# Designing a minibinder against a WXG100 protein

The target is a WXG100 family type VII secretion target from Jiangellaceae.

Target sequence: MPIPFVQECNESMSIVSGAATDIEEAIQAVRNLVGAETWTGPKATAWETDFDGFATDATNSLGTPLDEAMQTARSNAARWQAESANPGPN

Starting binder sequence: QSVLYALLVIVSILAEIAYLLRRQGAAGASEEELDRMARRAKRRIIRAWREEGGPDSHVNEEAVDRMVRRMVRETVASVAAELEEEYRRN

Co-folded model of the target and the binder:
Amino acid sequence: MPIPFVQECNESMSIVSGAATDIEEAIQAVRNLVGAETWTGPKATAWETDFDGFATDATNSLGTPLDEAMQTARSNAARWQAESANPGPN
Amino acid sequence: QSVLYALLVIVSILAEIAYLLRRQGAAGASEEELDRMARRAKRRIIRAWREEGGPDSHVNEEAVDRMVRRMVRETVASVAAELEEEYRRN
């Protein structure tokens, strides 16, 4: 029996995808909260600017770069599983 | 950083609600439990912003309460819709 790298990878990538969705939802919830003038003042303005930068960077990272990283992980898992099925040559 | 703290509060609220609904179904989260979660979240947000902003900032407690309760309602509706869709397909 080959080592189940593909199954383990799929389980891990499912957790990663769920976490990415949760992070995007949390970011949107915070945008809605601060957008209602709930906290004002010079530190609130600075915080909102910092949050905007953080949210933009996070959203960009969770798009194509995350998808590409997950594709690479799935490809590696498939290769390693196939290699584990043929232990004789190695 | 205070940006991560507010994000963590929101993430924990969303995760707790999603967990309760998935474990017990849409009717499993009582109005009393949701109200307790909303009040706890409101208090943590207000405390964090008052500590961060000091005397030069203002936290509108009524606006925070309104937005937190809106976020809770939206999360409950979203998870309930997901559970109904899964039930319908199965």
């Amino acid at each position: 029996m080959p080592i189940p790298f593909v199954q383990e990878c799929n389980e891990s990538m499912s957790i990663v995808s769920g976490a990415a969705t949760d992070i995007e939802e949390a970011i949107q919830a915070v945008r809605n909260l601060v957008g209602a003038e709930t906290w004002t003042g010079p530190k609130a303005t600075a915080w909102e600017t910092d949050f905007d930068g953080f949210a933009t960077d996070a959203t960009n990272s969770l798009g194509t770069p995350l998808d590409e990283a997950m594709q690479t992980a799935r490809s590696n898992a498939a290769r390693w599983q196939a290699e584990s099925a043929n232990p004789g040559p190695n | 950083q205070s940006v991560l703290y507010a994000l963590l509060v929101i993430v924990s609220i969303l995760a707790e609600i999603a967990y309760l609904l998935r474990r017990q179904g849409a009717a499993g989260a009582s109005e009393e439990e949701l109200d307790r979660m909303a009040r706890r979240a409101k208090r943590r947000i207000i405390r964090a912003w008052r500590e961060e902003g000091g005397p030069d900032s203002h936290v509108n407690e009524e606006a925070v309460d309104r937005m937190v309760r809106r976020m809770v309602r939206e999360t409950v509706a979203s998870v309930a819709a997901e559970l109904e869709e899964e039930y319908r397909r199965n």

All structures and binding effects here are computed by a model, not measured.

## 1. Position 3

Val3 lies in helix 1 of the starting binder, which has no reliable placement on the target. What does isoleucine in place of Val3 do?

Prediction: Predicted binding is essentially unchanged. The placement stays uncertain, and the starting design remains the current lead.

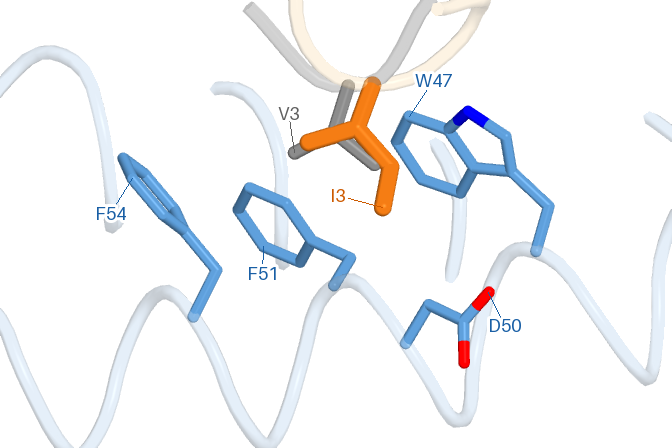
Isoleucine (orange) in place of Val3 (gray), with target Trp47, Asp50, Phe51 and Phe54 (blue). Only one of the repeated predictions is pictured each time, with dashes for its possible hydrogen bonds; the text goes by what most predictions agree on, which may be fewer bonds.

## 2. Position 49

Binder Trp49, in helix 2, likewise has no dependable contacts. How does methionine in place of Trp49 fare?

Prediction: The mutation is predicted to be helpful, making this candidate the current lead. The binder now docks, with Met49 packed against target Trp39 and joined to it by a backbone hydrogen bond. A slimmer side chain probably fits where the bulky indole could not.

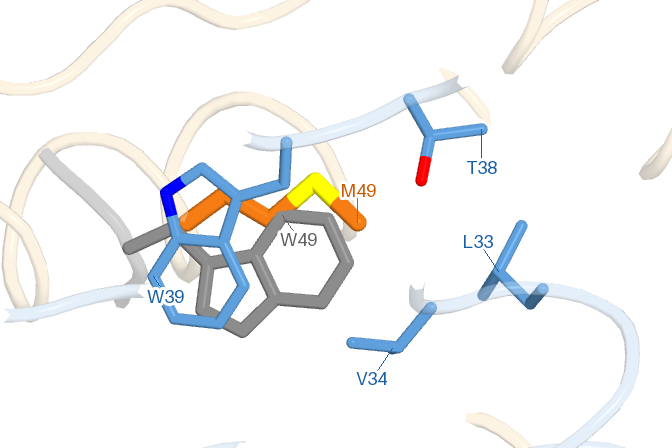
Methionine in place of Trp49, with target Leu33, Val34, Thr38 and Trp39.

## 3. Position 63

Binder Ala63, in helix 3, rests against target Glu37 and Thr38. What follows from tyrosine in place of Ala63?

Prediction: Predicted binding is weaker. Tyrosine meets the same loop residues, so it may add crowding without finding new partners.

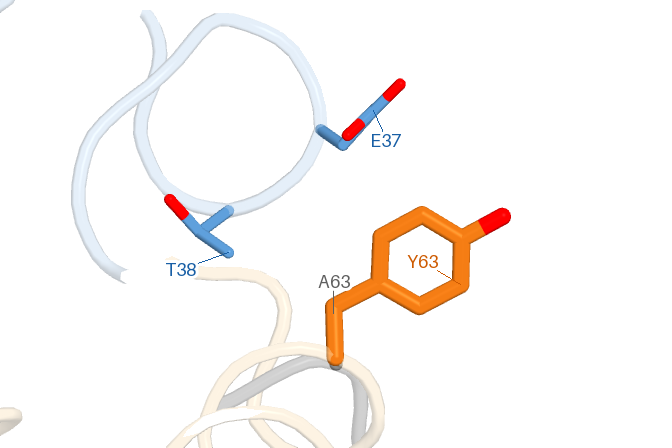
Tyrosine in place of Ala63, with target Glu37 and Thr38.

## 4. Position 57

Ser57, in a binder loop, grazes target Trp39, Thr40 and Gly41. What happens with tyrosine in place of Ser57?

Prediction: This is predicted to be very damaging, leaving no reliable binding arrangement. Perhaps the ring cannot fit between the facing loops.

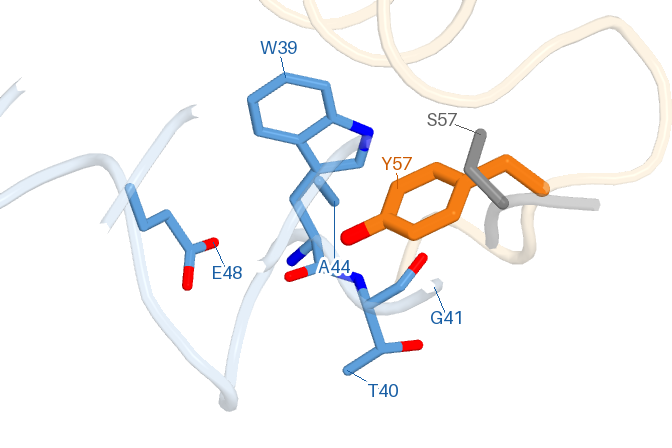
Tyrosine in place of Ser57, overlaid on the lead's complex near target Trp39, Thr40 and Gly41.

## 5. Position 49

Binder Met49 packs against target Trp39 and shares a backbone hydrogen bond with it. How does leucine in place of Met49 compare?

Prediction: Leucine is predicted to be harmless, and the current lead keeps methionine. Both interactions persist, suggesting that either medium-sized hydrophobic residue serves.

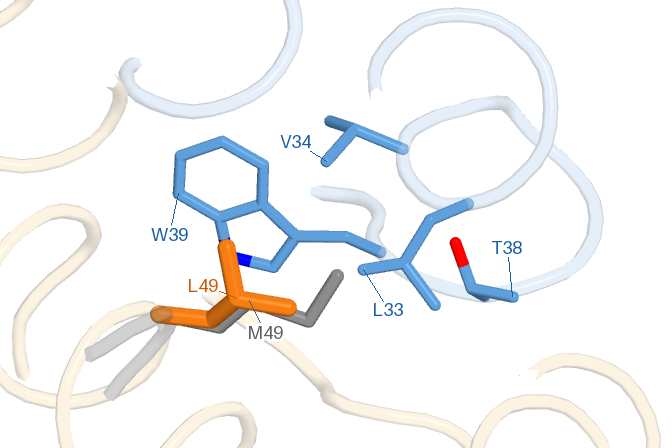
Leucine in place of Met49, with target Leu33, Val34, Thr38 and Trp39.

## 6. Positions 11 and 59

Binder Val11, in helix 1, brushes target Ala26, while binder loop residue Val59 skims target Thr38 and Trp39. What comes of leucine in place of Val11 and alanine in place of Val59?

Prediction: The candidate is predicted to bind much more weakly. Its placement becomes uncertain, so contacts cannot explain the loss or assign it to either mutation.

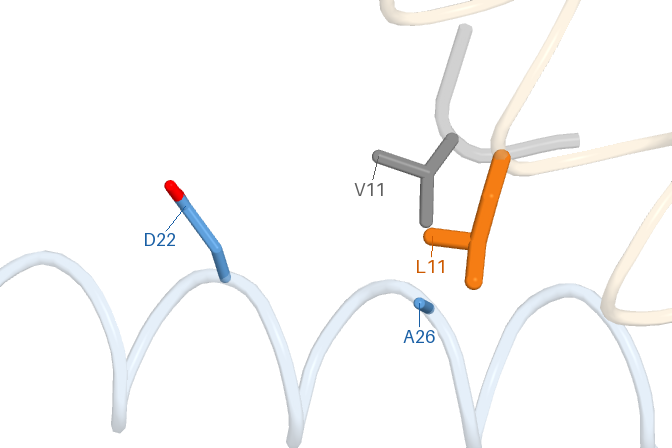
Leucine in place of Val11, overlaid on the lead's complex near target Asp22 and Ala26.

## 7. Positions 4 and 53

Binder Leu4, in helix 1, lightly touches target Phe54, and binder Gly53, in helix 2, just reaches target Trp39 and Lys43. What do alanine in place of Leu4 and asparagine in place of Gly53 do?

Prediction: Together they are predicted to be severely harmful, and no dependable complex emerges. Lost hydrophobic surface or crowding where glycine sat could be responsible.

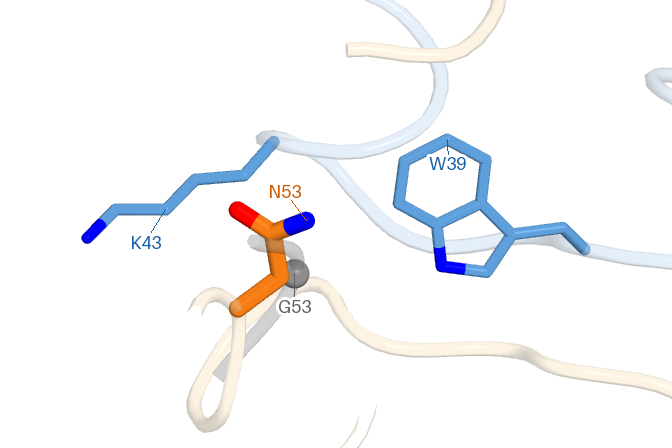
Asparagine in place of Gly53, overlaid on the lead's complex near target Trp39 and Lys43.

## 8. Positions 56 and 57

In the binder loop, Asp56 lies against target Pro42, and Ser57 grazes target Trp39 through Gly41. How does a candidate with glutamate in place of Asp56 and arginine in place of Ser57 fare?

Prediction: Predicted binding is far weaker, without a trustworthy placement. As candidate 4 suggests, position 57 may lack room, though glutamate could also contribute.

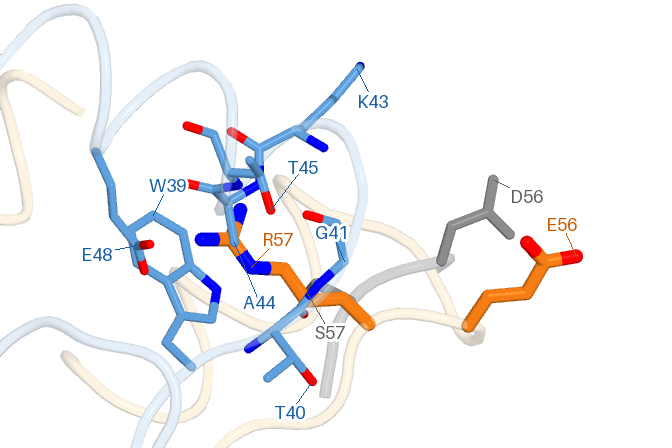
Glutamate in place of Asp56 and arginine in place of Ser57, overlaid on the lead's complex near target Trp39, Thr40 and Gly41.

## 9. Position 68

Binder Val68, in helix 3, makes glancing contact with target Leu33. What does alanine in place of Val68 change?

Prediction: It is predicted to be tolerated but is not carried forward. Ala68 has no consistent target contact. Possibly in compensation, binder Ser2 hydrogen-bonds to target Trp47 and binder Met49 reaches target Leu33.

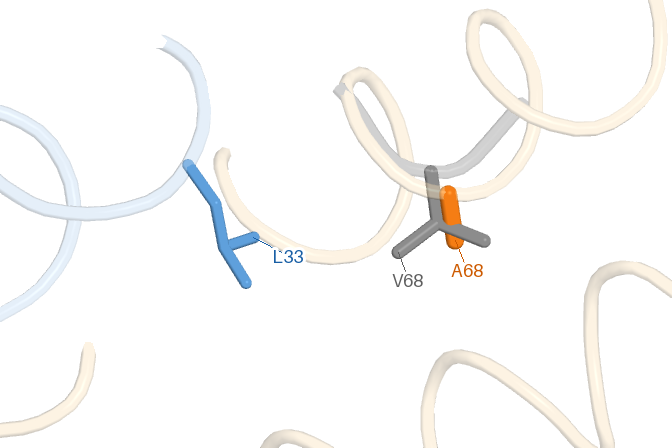
Alanine in place of Val68, with target Leu33.

## 10. Positions 11 and 52

Binder Val11 brushes target Ala26, and binder Glu52, in helix 2, lies against target Trp39 and Trp47. What results from methionine in place of Val11 and glutamine in place of Glu52?

Prediction: Predicted binding holds level, so the current lead stands. Met11 packs against target Ala26, Gln52 keeps both tryptophan contacts, and binder Leu7 reaches target Ile27. The charge at position 52 seems dispensable here.

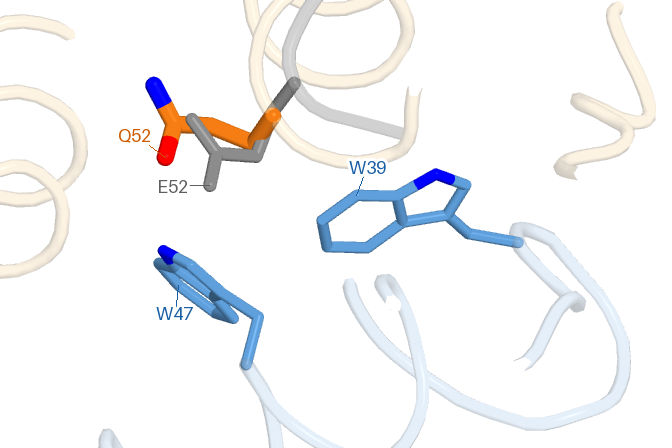
Glutamine in place of Glu52, with target Trp39 and Trp47.

## 11. Positions 6 and 10

In binder helix 1, Ala6 touches target Trp47, and Ile10 meets target Val30 and Leu33. What happens with leucine in place of Ala6 and methionine in place of Ile10?

Prediction: The pair is predicted to be advantageous and enters the current lead. Leu6 stays against target Trp47, while Met10 covers target Ala29 and Val30. Binder Leu7 and Met49 gain target Ile27 and Leu33, respectively. The nonpolar surfaces probably mesh better, though neither mutation can be credited alone.

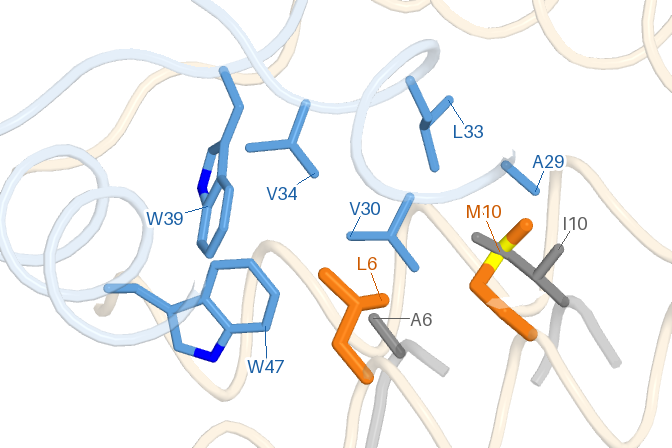
Leucine in place of Ala6 and methionine in place of Ile10, with target Ala29, Val30, Leu33 and Trp47.

## 12. Position 7

Binder Leu7, in helix 1, nestles against target Ala26, Ile27 and Phe54. What does glutamine in place of Leu7 do?

Prediction: The candidate is predicted to bind more weakly. Gln7 shifts to target Trp47 and Phe51, and other contacts rearrange, with binder Leu4 losing target Phe54. A polar amide is probably costly to bury in this hydrophobic patch.

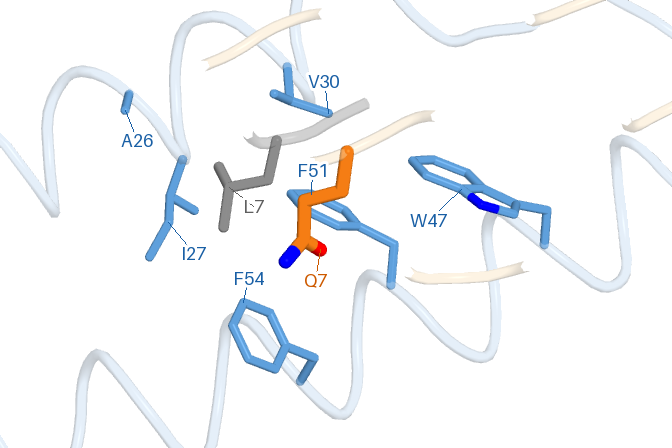
Glutamine in place of Leu7, with target Ala26, Ile27, Trp47, Phe51 and Phe54.

## 13. Position 67

Binder Met67, in helix 3, skims target Asn32, Leu33, Glu37 and Thr38. How does phenylalanine in place of Met67 compare?

Prediction: Predicted binding is stronger, and the mutation is kept. Phe67 settles against target Ala29, Asn32 and Leu33, its flat ring probably packing more firmly than a flexible chain. Binder Leu7, Met49 and Val64 also gain contacts, although binder Asp56 leaves target Pro42.

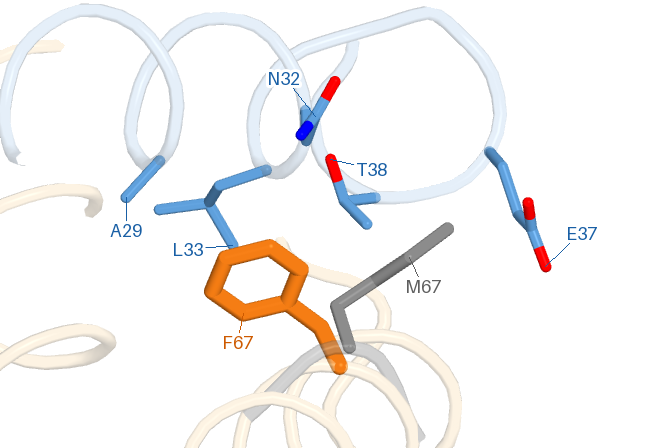
Phenylalanine in place of Met67, with target Ala29, Asn32 and Leu33.

## 14. Position 14

Binder Leu14, in helix 1, rests on target Glu25 and Ala26. What follows from tyrosine in place of Leu14?

Prediction: The mutation is predicted to be harmful. Tyr14 moves to target Ala29, binder Leu7 loses target Ile27, and binder Met10 and Val11 lose target Ala26. The larger ring may lever helix 1 away.

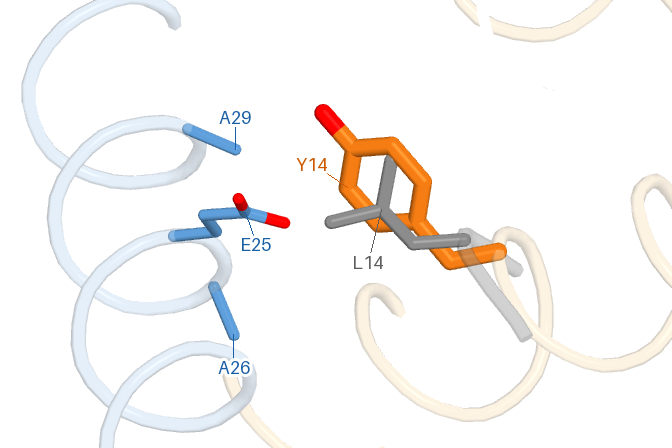
Tyrosine in place of Leu14, with target Glu25, Ala26 and Ala29.

## 15. Positions 7 and 18

Binder Leu7 now contacts target Ala26, Ile27, Phe51 and Phe54, while Ala18, further along binder helix 1, has no regular target partner. What comes of phenylalanine in place of Leu7 and lysine in place of Ala18?

Prediction: This candidate is predicted to bind more tightly and becomes the current lead. Phe7 keeps the same partners, and Lys18 forms salt bridges with target Asp22 and Glu25. Binder Glu52 gains a hydrogen bond to target Trp47, while binder Arg66 loses its salt bridge to target Glu37. Fuller packing, charge pairing or both may explain the gain.

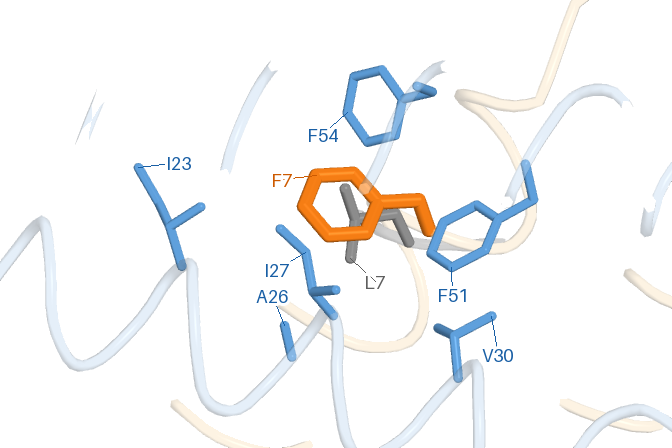
Phenylalanine in place of Leu7, with target Ala26, Ile27, Phe51 and Phe54.

## 16. Positions 2 and 10

Ser2, just before binder helix 1, grazes target Trp47, and binder Met10 spans target Ala26, Ala29, Val30 and Leu33. What do glycine in place of Ser2 and tyrosine in place of Met10 do?

Prediction: Together they are predicted to be damaging. Gly2 still grazes target Trp47, but binder Tyr10 and Leu6 lose target Leu33, and binder Val11 and Leu14 lose target Ala26. The rigid ring may fit less well, although glycine's flexibility could also matter.

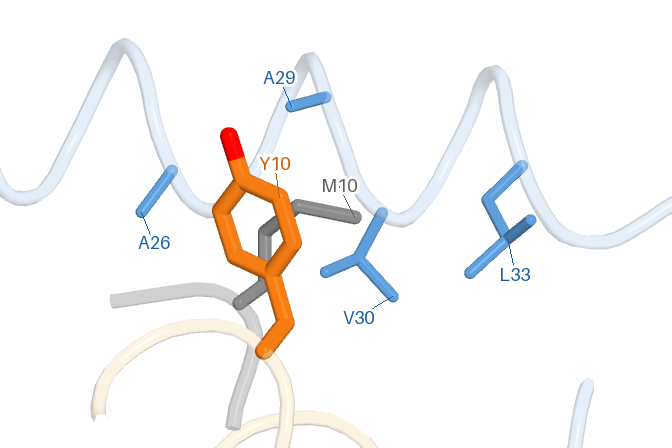
Tyrosine in place of Met10, with target Ala26, Ala29, Val30 and Leu33.

## What this target wants from a binder

Candidate 15 is the best overall, predicted to bind far more tightly than the start. It carries the new residues Leu6, Phe7, Met10, Lys18, Met49 and Phe67.

Final binder sequence: QSVLYLFLVMVSILAEIKYLLRRQGAAGASEEELDRMARRAKRRIIRAMREEGGPDSHVNEEAVDRFVRRMVRETVASVAAELEEEYRRN

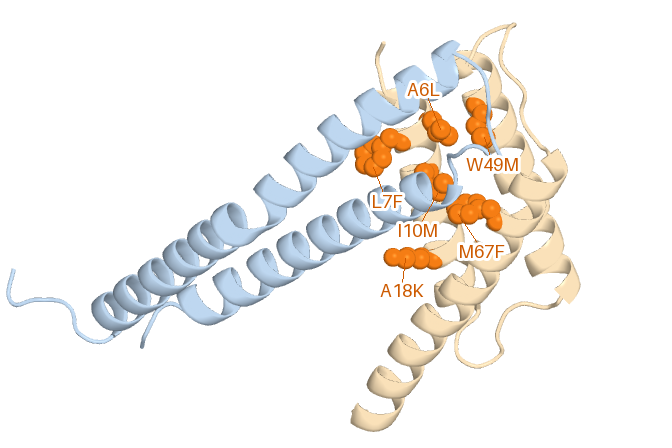
The final complex, with the target pale blue, the binder pale orange and side chains that differ from the start as orange spheres.

The predictions favor a hydrophobic face on binder helix 1, where Val3, Leu4, Leu6, Phe7, Met10, Val11 and Leu14 cover the target helices around Ala26, Leu33, Trp47 and Phe54. Beside it, the positive charge of binder Lys18 complements target Asp22 and Glu25.

They also favor methionine or leucine at binder position 49, against target Trp39, and phenylalanine at 67, against target Leu33. Glutamate or glutamine at binder position 52 can lie along target Trp39 and Trp47. Binder His58 and Asn60 make backbone hydrogen bonds with target Thr40 and Thr38, respectively, and small side chains at binder positions 57 and 63 appear to suit that close approach.

In the binder, the predictions disfavor tryptophan at 49, polar glutamine at 7, and tyrosine at 14, 63 and especially 57.